Tuning a nanobody against a HicB-like antitoxin

The target was an Aerococcus protein with a HicB-like antitoxin domain, and the sequence used may cover just one domain. The binding site spanned a helix with exposed hydrophobic side chains, acidic residues on and just beyond that helix, and neighbouring strands bearing a phenylalanine.

Target sequence: MYLYYAIFTPSAGQFAIEFPDLEGAFSCGEDMDEALYMAKDLLEGWLIIAEEEGDPIPTPSLPDDLLVPEDALVLPIEVDLAQAKKKHFPSAE

Starting nanobody: QVQLQESGGGLVQPGGSLRLSCAASGFTFRKNYMYWVRQAPEKGLEWVSTISLLGGTTYYADSVKGRFTVSRDNAKNTLYLQMNSLKPEDAAQYYCAKSQRGPVGIIGLYRGQGTQVTVSS

In silico complex, binder last:
Amino acid sequence: MYLYYAIFTPSAGQFAIEFPDLEGAFSCGEDMDEALYMAKDLLEGWLIIAEEEGDPIPTPSLPDDLLVPEDALVLPIEVDLAQAKKKHFPSAE
Amino acid sequence: QVQLQESGGGLVQPGGSLRLSCAASGFTFRKNYMYWVRQAPEKGLEWVSTISLLGGTTYYADSVKGRFTVSRDNAKNTLYLQMNSLKPEDAAQYYCAKSQRGPVGIIGLYRGQGTQVTVSS
Repeated sequence: MYLYYAIFTPSAGQFAIEFPDLEGAFSCGEDMDEALYMAKDLLEGWLIIAEEEGDPIPTPSLPDDLLVPEDALVLPIEVDLAQAKKKHFPSAE
Repeated sequence: QVQLQESGGGLVQPGGSLRLSCAASGFTFRKNYMYWVRQAPEKGLEWVSTISLLGGTTYYADSVKGRFTVSRDNAKNTLYLQMNSLKPEDAAQYYCAKSQRGPVGIIGLYRGQGTQVTVSS
């Protein structure tokens, strides 16, 4: 089980999504429900690739240690990596 | 240094097809959501498509849905856009793009030089 905080920043009627601890981990959503789905999908893909490539997986920051814009929300996103692999690769050979 | 180089544009008749490619370097391509955006003369930048890290989730603007297909090959650091049933309103400079980190939750887009798509009889 992995948990990372994502920052959700409202912009032009959409949400920008960032995981501050994870390199390149940005996305967006048209509303909050889509943004939450996109954040989870992004974290799942990031972790799967990091494990496959042997990349270091950063220690999550505490939410109080993050620099958060005044209008933004900070929410925890949880991923079970085994379940994420089953979701993204439903049949193994 | 981040580089995005689009190719595959050209002149095509209405109803025709083109396949755009975008070669990426200078960043971890497989760990970035990728985007196609386009710009017609004297118009603003229009979002066209989004693809997730593993390519399993794709999104399209309503104007291209059903006609365009985004894909990626993470082993080759390449993003693709297959464009079918092209219309005159699809004529634009097409850019591949990635998000870039800005200060504190502000995200911008880094885009390449683009490739021109022209649709005319």

The nanobody's first two binding loops, CDR1 and CDR2, lay mainly along the target helix around Leu42, Trp46 and Ile49, while CDR3 met the target's Phe26. Residues are numbered sequentially along each chain, without an antibody numbering scheme. Below, edited residues always belong to the binder, and the partners they touch belong to the target. All structures and outcomes were computed predictions, and none was measured.

1. The first step put serine in place of Tyr35 and phenylalanine in place of Val104. Tyr35 had grazed the target's Phe26 and Ser27, and Val104 had just reached Pro69. The variant underperformed in silico, so the start remained the working design. It could not be placed reliably on the target, leaving no contacts to explain the loss.

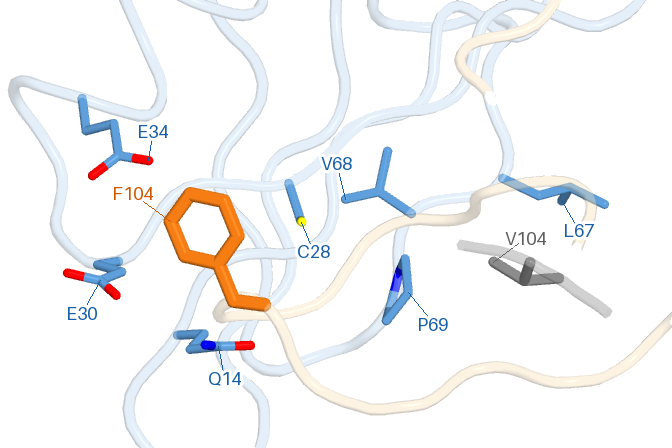
Phenylalanine (orange) in place of Val104 (gray), laid onto the earlier pose, with target residues including Val68 and Pro69 in blue. Only one of the repeated predictions is pictured each time, with dashes for its possible hydrogen bonds; the discussion ignores those that don't recur across predictions.

2. In CDR3, leucine went in place of Ser99, which rested on Phe26, and serine in place of Val104, which brushed Pro69. Predicted binding was far stronger, and both edits entered the working design. Leu99 covered Ser27 as well as Phe26, while Ser104 made no lasting contact. Fuller packing over the target strand was a plausible cause, though the two edits were not separated.

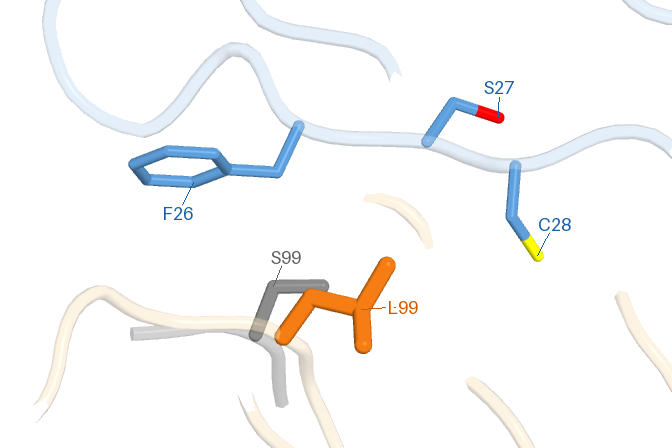
Leucine in place of Ser99, beside the target's Phe26, Ser27 and Cys28.

3. Tyrosine was tried in place of Leu53, a CDR2 residue nestled among Leu42, Gly45, Trp46 and Ile49 on the target helix. This was a far poorer predicted binder, and it was dropped. No trustworthy pose emerged. A glycine leaves a shallow hollow on a helix, and the one at Gly45 probably had room for leucine but not for a long, rigid ring.

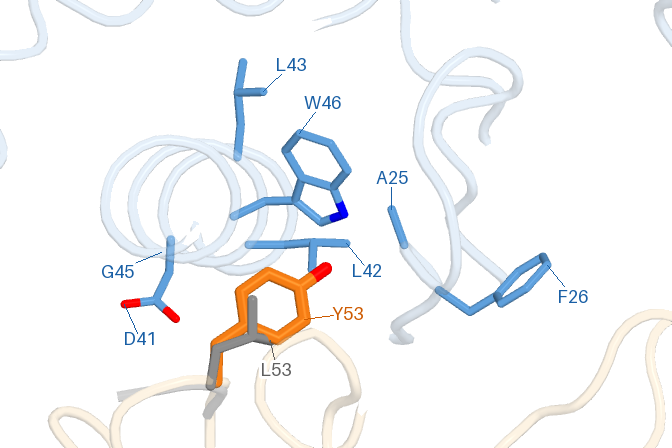
Tyrosine in place of Leu53, laid onto the earlier pose near the target's Leu42, Gly45 and Trp46.

4. Next came leucine in place of Arg30 in CDR1, which lay against Ile49 and Glu53 and formed a salt bridge with Asp55. The modelled interaction got much weaker, so arginine stayed. Leu30 touched only Ile49, suggesting that hydrophobic contact could not replace a positive charge at this acidic end of the helix.

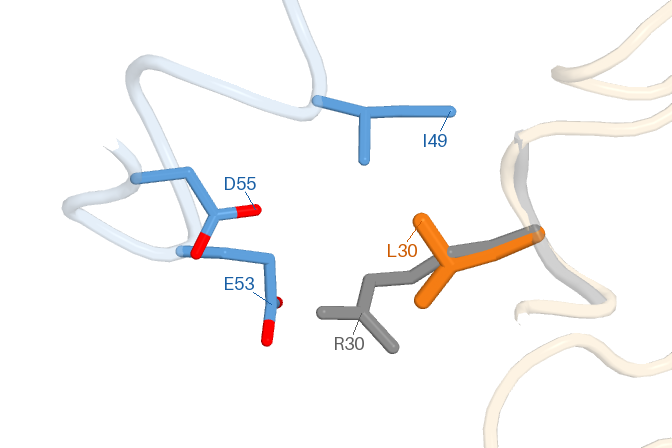
Leucine in place of Arg30, with the target's Ile49, Glu53 and Asp55.

5. This step put arginine in place of Leu99, which covered Phe26 and Ser27. Predicted binding was about the same, and leucine was retained. Arg99 lay against Phe26 and Cys28, where the hydrocarbon part of its long side chain may have done much the same job.

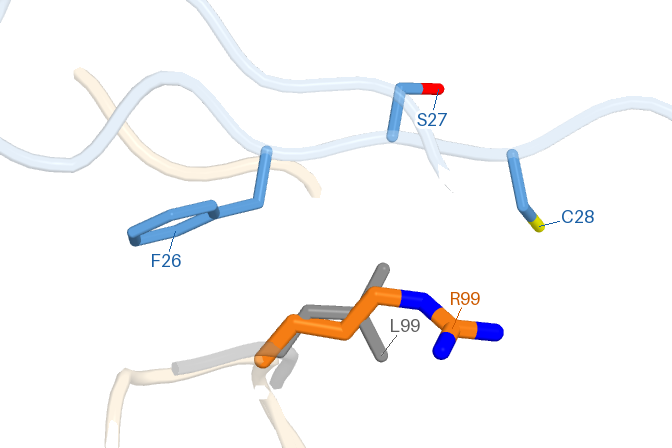
Arginine in place of Leu99, near the target's Phe26, Ser27 and Cys28.

6. Alanine went in place of Arg101, the salt-bridge partner of Glu18, and leucine in place of Ile107, which touched Glu18 and Phe26. The pair made little difference in silico and was not kept. Ala101 met Phe26, and Leu107 met Ala16 and Phe26. Either the salt bridge contributed little, or the new packing offset its loss.

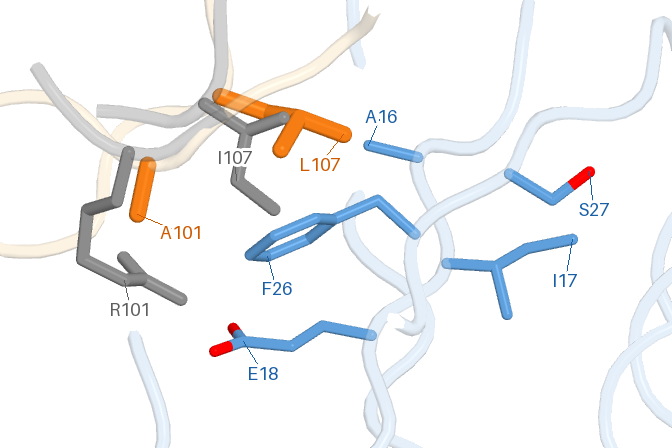
Leucine in place of Ile107 and alanine in place of Arg101, with the target's Ala16, Glu18 and Phe26.

7. Serine in place of Arg30 was combined with tyrosine in place of Thr57. The arginine had engaged Ile49, Glu53 and Asp55, while the CDR2 threonine hydrogen-bonded to Asp41. Predicted binding was far weaker, and both edits were discarded. The pose shifted, with Ser30 touching only Ile49 and Tyr57 leaning on Tyr37 and Asp41. The missing charge could account for this, as in step 4, but the bulky tyrosine may have contributed.

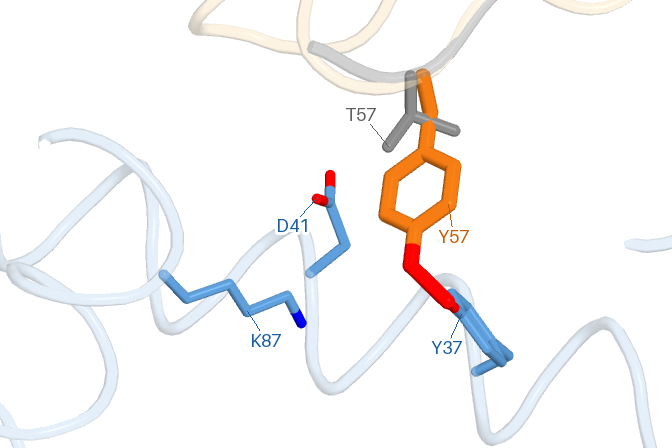
Tyrosine in place of Thr57, beside the target's Tyr37, Asp41 and Lys87.

8. CDR2 received arginine in place of Ser52, which skimmed Asp41, and phenylalanine in place of Leu54, which sat among Gly45, Ile48, Ile49, His88 and Phe89. The variant underperformed badly in silico and was set aside. Arg52 gained a salt bridge to Asp41, and the binder's Tyr33 a hydrogen bond to the Leu42 backbone. However, Phe54 lost His88 and the binder's Leu53 lost Leu42, so the added bulk may have disturbed a close fit worth more than the new polar bonds.

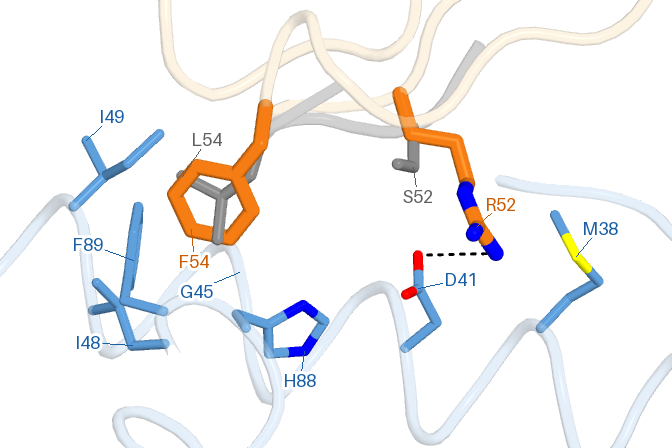
Phenylalanine in place of Leu54 and arginine in place of Ser52, with the target's Asp41, Ile48, His88 and Phe89.

9. Aspartate went in place of Gly56, which had no regular partner, and lysine in place of Arg101, which paired with Glu18. The modelled interaction got much stronger, making this the working design. Asp56 hydrogen-bonded to His88, despite lying near the similarly charged Asp41. Lys101 preserved the salt bridge and also rested on Phe26. Either new contact, or both, could have supplied the gain.

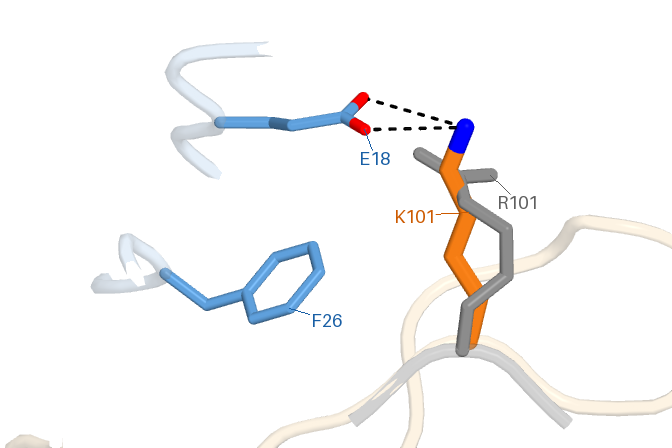
Lysine in place of Arg101, next to the target's Glu18 and Phe26.

10. Tyrosines were put in place of Thr28 and Asp56, which hydrogen-bonded to Glu23 and His88 respectively. The result was a much poorer predicted binder and went no further. Tyr28 touched Ile49 and hydrogen-bonded to Asp55, while Tyr56 lay on His88 and Phe89. Among other changes, the binder's Arg30 traded its Asp55 salt bridge for ones with Glu52 and Glu53, and its Asn32 left Gly24. The rings seemed to displace a more favorable polar network.

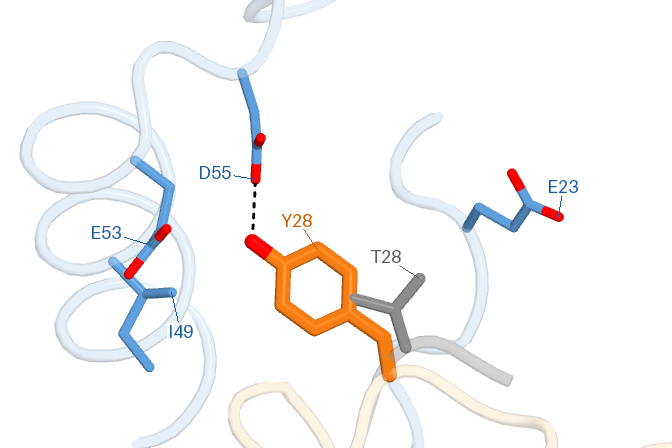
Tyrosine in place of Thr28, with the target's Glu23, Ile49, Glu53 and Asp55.

11. The only edit here was tyrosine in place of Ile107, which sat against Ala16 and Phe26. Predicted binding was much weaker, so isoleucine remained. Tyr107 kept both partners and added a hydrogen bond to Glu18, so the contacts alone did not explain the loss. Perhaps the larger ring crowded this part of the sheet.

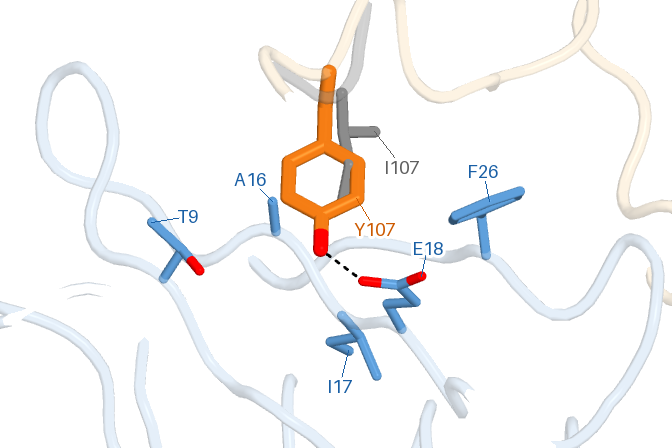
Tyrosine in place of Ile107, near the target's Ala16, Glu18 and Phe26.

12. Leucine in place of Tyr35 came with phenylalanine in place of Leu99. Tyr35 had lightly brushed Phe26, Ser27 and Cys28, and Leu99 had covered Phe26 and Ser27. The modelled interaction hardly changed, and the working design stood. Leu35 had no consistent contact, Phe99 extended to Cys28, and the binder's Asp56 settled against His88. Position 99 appeared to accept a range of large side chains.

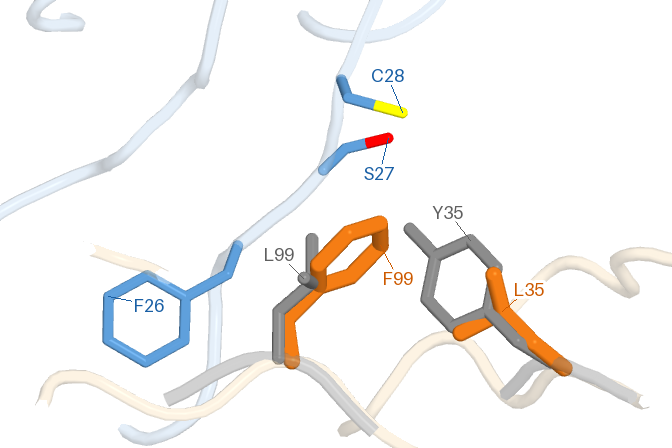
Phenylalanine in place of Leu99 and leucine in place of Tyr35, with the target's Phe26, Ser27 and Cys28.

13. This step tried lysine in place of Arg30, which engaged Ile49, Glu53 and Asp55, and phenylalanine in place of Tyr59, which lay on Met38. It gave a comparable predicted binder and was not adopted. Lys30 still met Ile49 and Glu53, with its salt bridge now going to Glu53, and Phe59 touched Tyr37 and Met38. Preserving the charge and the aromatic ring probably preserved what mattered.

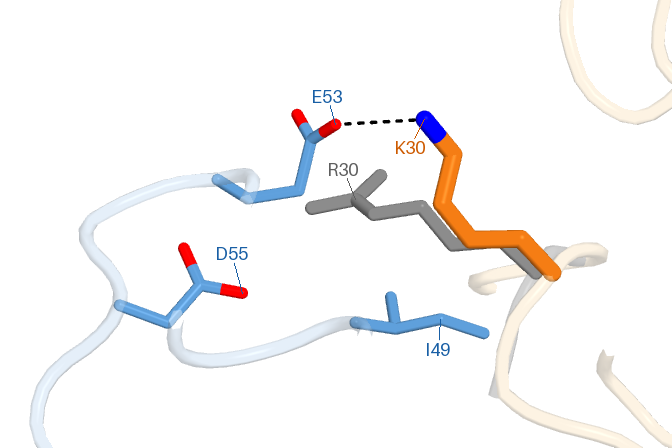
Lysine in place of Arg30, beside the target's Ile49, Glu53 and Asp55.

14. CDR1 received leucine in place of Arg30 and glutamate in place of Lys31. Both old residues formed salt bridges with Asp55, and Lys31 also stretched across Trp46, Ile49 and Ala50. The variant underperformed by a wide margin in silico and was rejected. Its pose was uncertain, but turning a positive pair negative beside an acidic patch would be expected to cause repulsion.

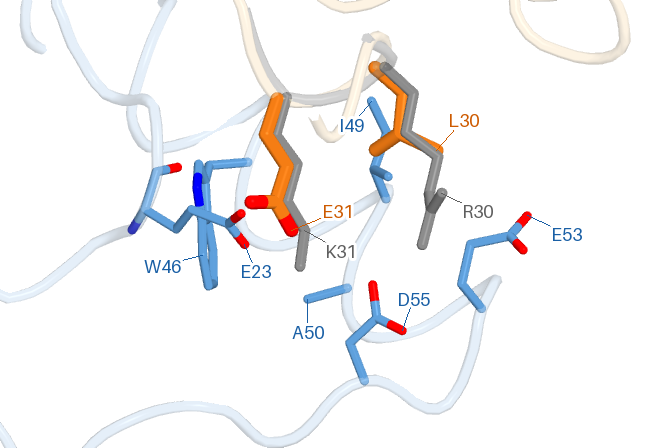
Glutamate in place of Lys31 and leucine in place of Arg30, laid onto the earlier pose near the target's Trp46, Glu53 and Asp55.

15. Histidine went in place of Tyr35, at the fringe of Phe26, Ser27 and Cys28, and valine in place of Ile107, which touched Ala16 and Phe26. Predicted binding was weaker, and neither edit was kept. His35 found no stable partner, and Val107 reached only Phe26. The shorter valine may have left a gap at Ala16, although the histidine could share responsibility.

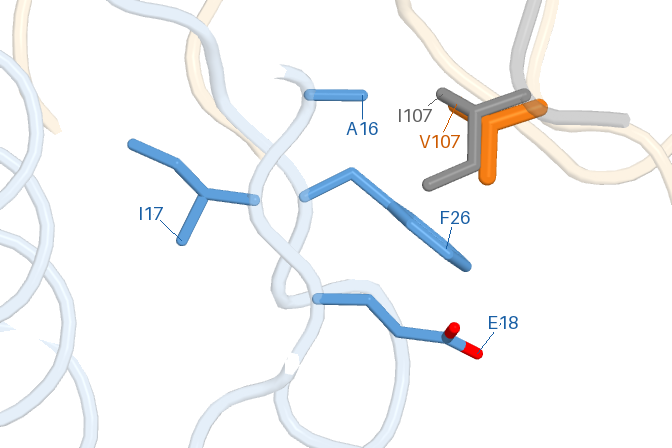
Valine in place of Ile107, with the target's Ala16, Glu18 and Phe26.

16. Glutamate was put in place of Gly108, a CDR3 residue with no persistent target contact. This variant outperformed the working design in silico and replaced it. Glu108 made no persistent contact either, so the interface offered no direct explanation. Replacing a flexible glycine might have steadied the loop.

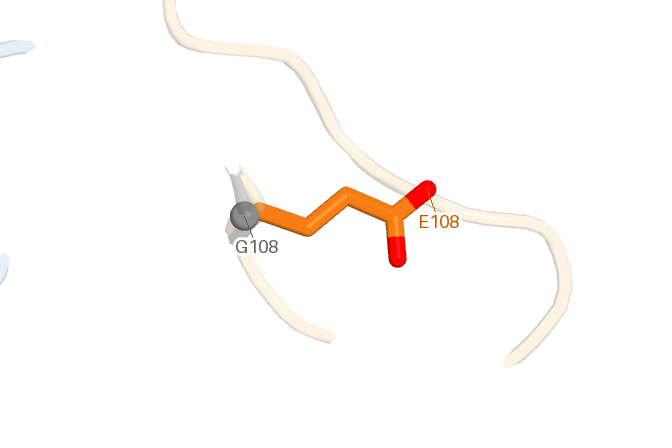
Glutamate in place of Gly108, with no target residue close enough to be drawn.

17. Tryptophan in place of Tyr35 was paired with threonine in place of Ser52. The tyrosine had only grazed Ser27 and Cys28, and the serine Asp41. Predicted binding stayed about level, so the edits were left out. Both new residues sat more firmly on those same partners, and the binder's Tyr33 hydrogen-bonded to the Leu42 backbone. Closer contact here apparently brought little net benefit.

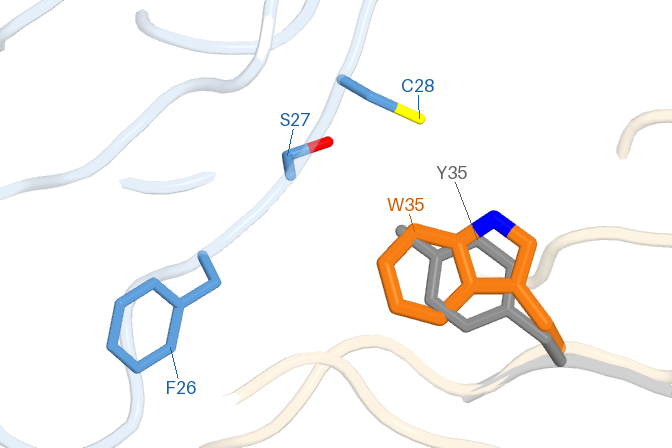
Tryptophan in place of Tyr35, near the target's Phe26, Ser27 and Cys28.

18. Phenylalanine went in place of Tyr33, which touched Ser27, Met38 and Leu42 and hydrogen-bonded to Asp41, and valine in place of Thr57, by now only skimming Tyr37 and Asp41. The modelled interaction was essentially unchanged, and the working design was retained. Phe33 kept the packing without the hydrogen bond, and Val57 stayed peripheral, suggesting that the ring at position 33 mattered more than its hydroxyl.

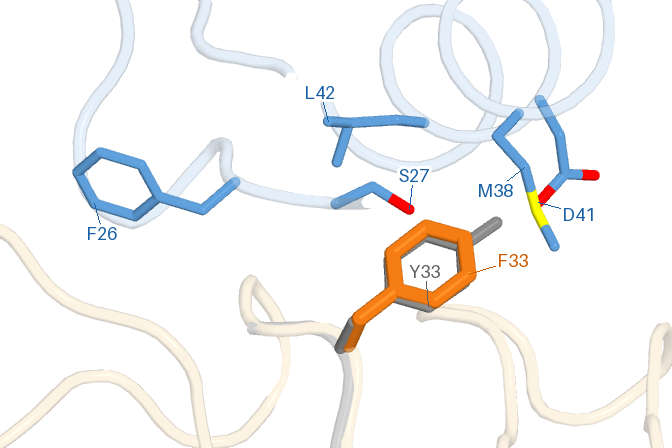
Phenylalanine in place of Tyr33, with the target's Ser27, Met38, Asp41 and Leu42.

The best design overall was the one from step 16, a far better predicted binder than the start, with a confidently modelled interface. It carried Leu99 and Ser104 from step 2, Asp56 and Lys101 from step 9, and Glu108.

Final nanobody: QVQLQESGGGLVQPGGSLRLSCAASGFTFRKNYMYWVRQAPEKGLEWVSTISLLGDTTYYADSVKGRFTVSRDNAKNTLYLQMNSLKPEDAAQYYCAKLQKGPSGIIELYRGQGTQVTVSS

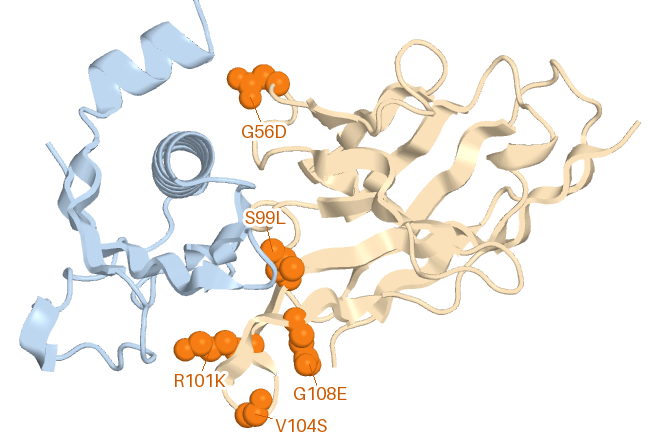
The whole final complex, with the target in pale blue, the binder in pale orange and the side chains that differ from the start as orange spheres.

Along the target helix, the predictions favored a binder with positive charge facing the acidic end and closely fitting hydrophobic residues beside it. Binder position 30 was best served by arginine or lysine near the target's Glu53 and Asp55. The binder's Lys31 appeared to play a similar part, though it was never edited alone. Leucines at binder positions 53 and 54 suited the surface around the target's Gly45, while tyrosine or phenylalanine served at positions 33 and 59. The binder's Asp56 offered a hydrogen bond to the target's His88.

Around the target's Phe26, the predictions favored a sizeable side chain at binder position 99 and isoleucine or leucine at 107. Lysine at 101 reached both Phe26 and Glu18, and glutamate at 108 helped without a steady contact. The changes to avoid were removing the positive charge at position 30 and putting tyrosine at 53 or 107. Aromatic rings at 28, 54, 56 and 57, and serine or histidine at 35, also accompanied weaker predicted binding, though each came with another edit. Extra contacts did not reliably help, and the models generally favored side chains that matched the local charge and the available space.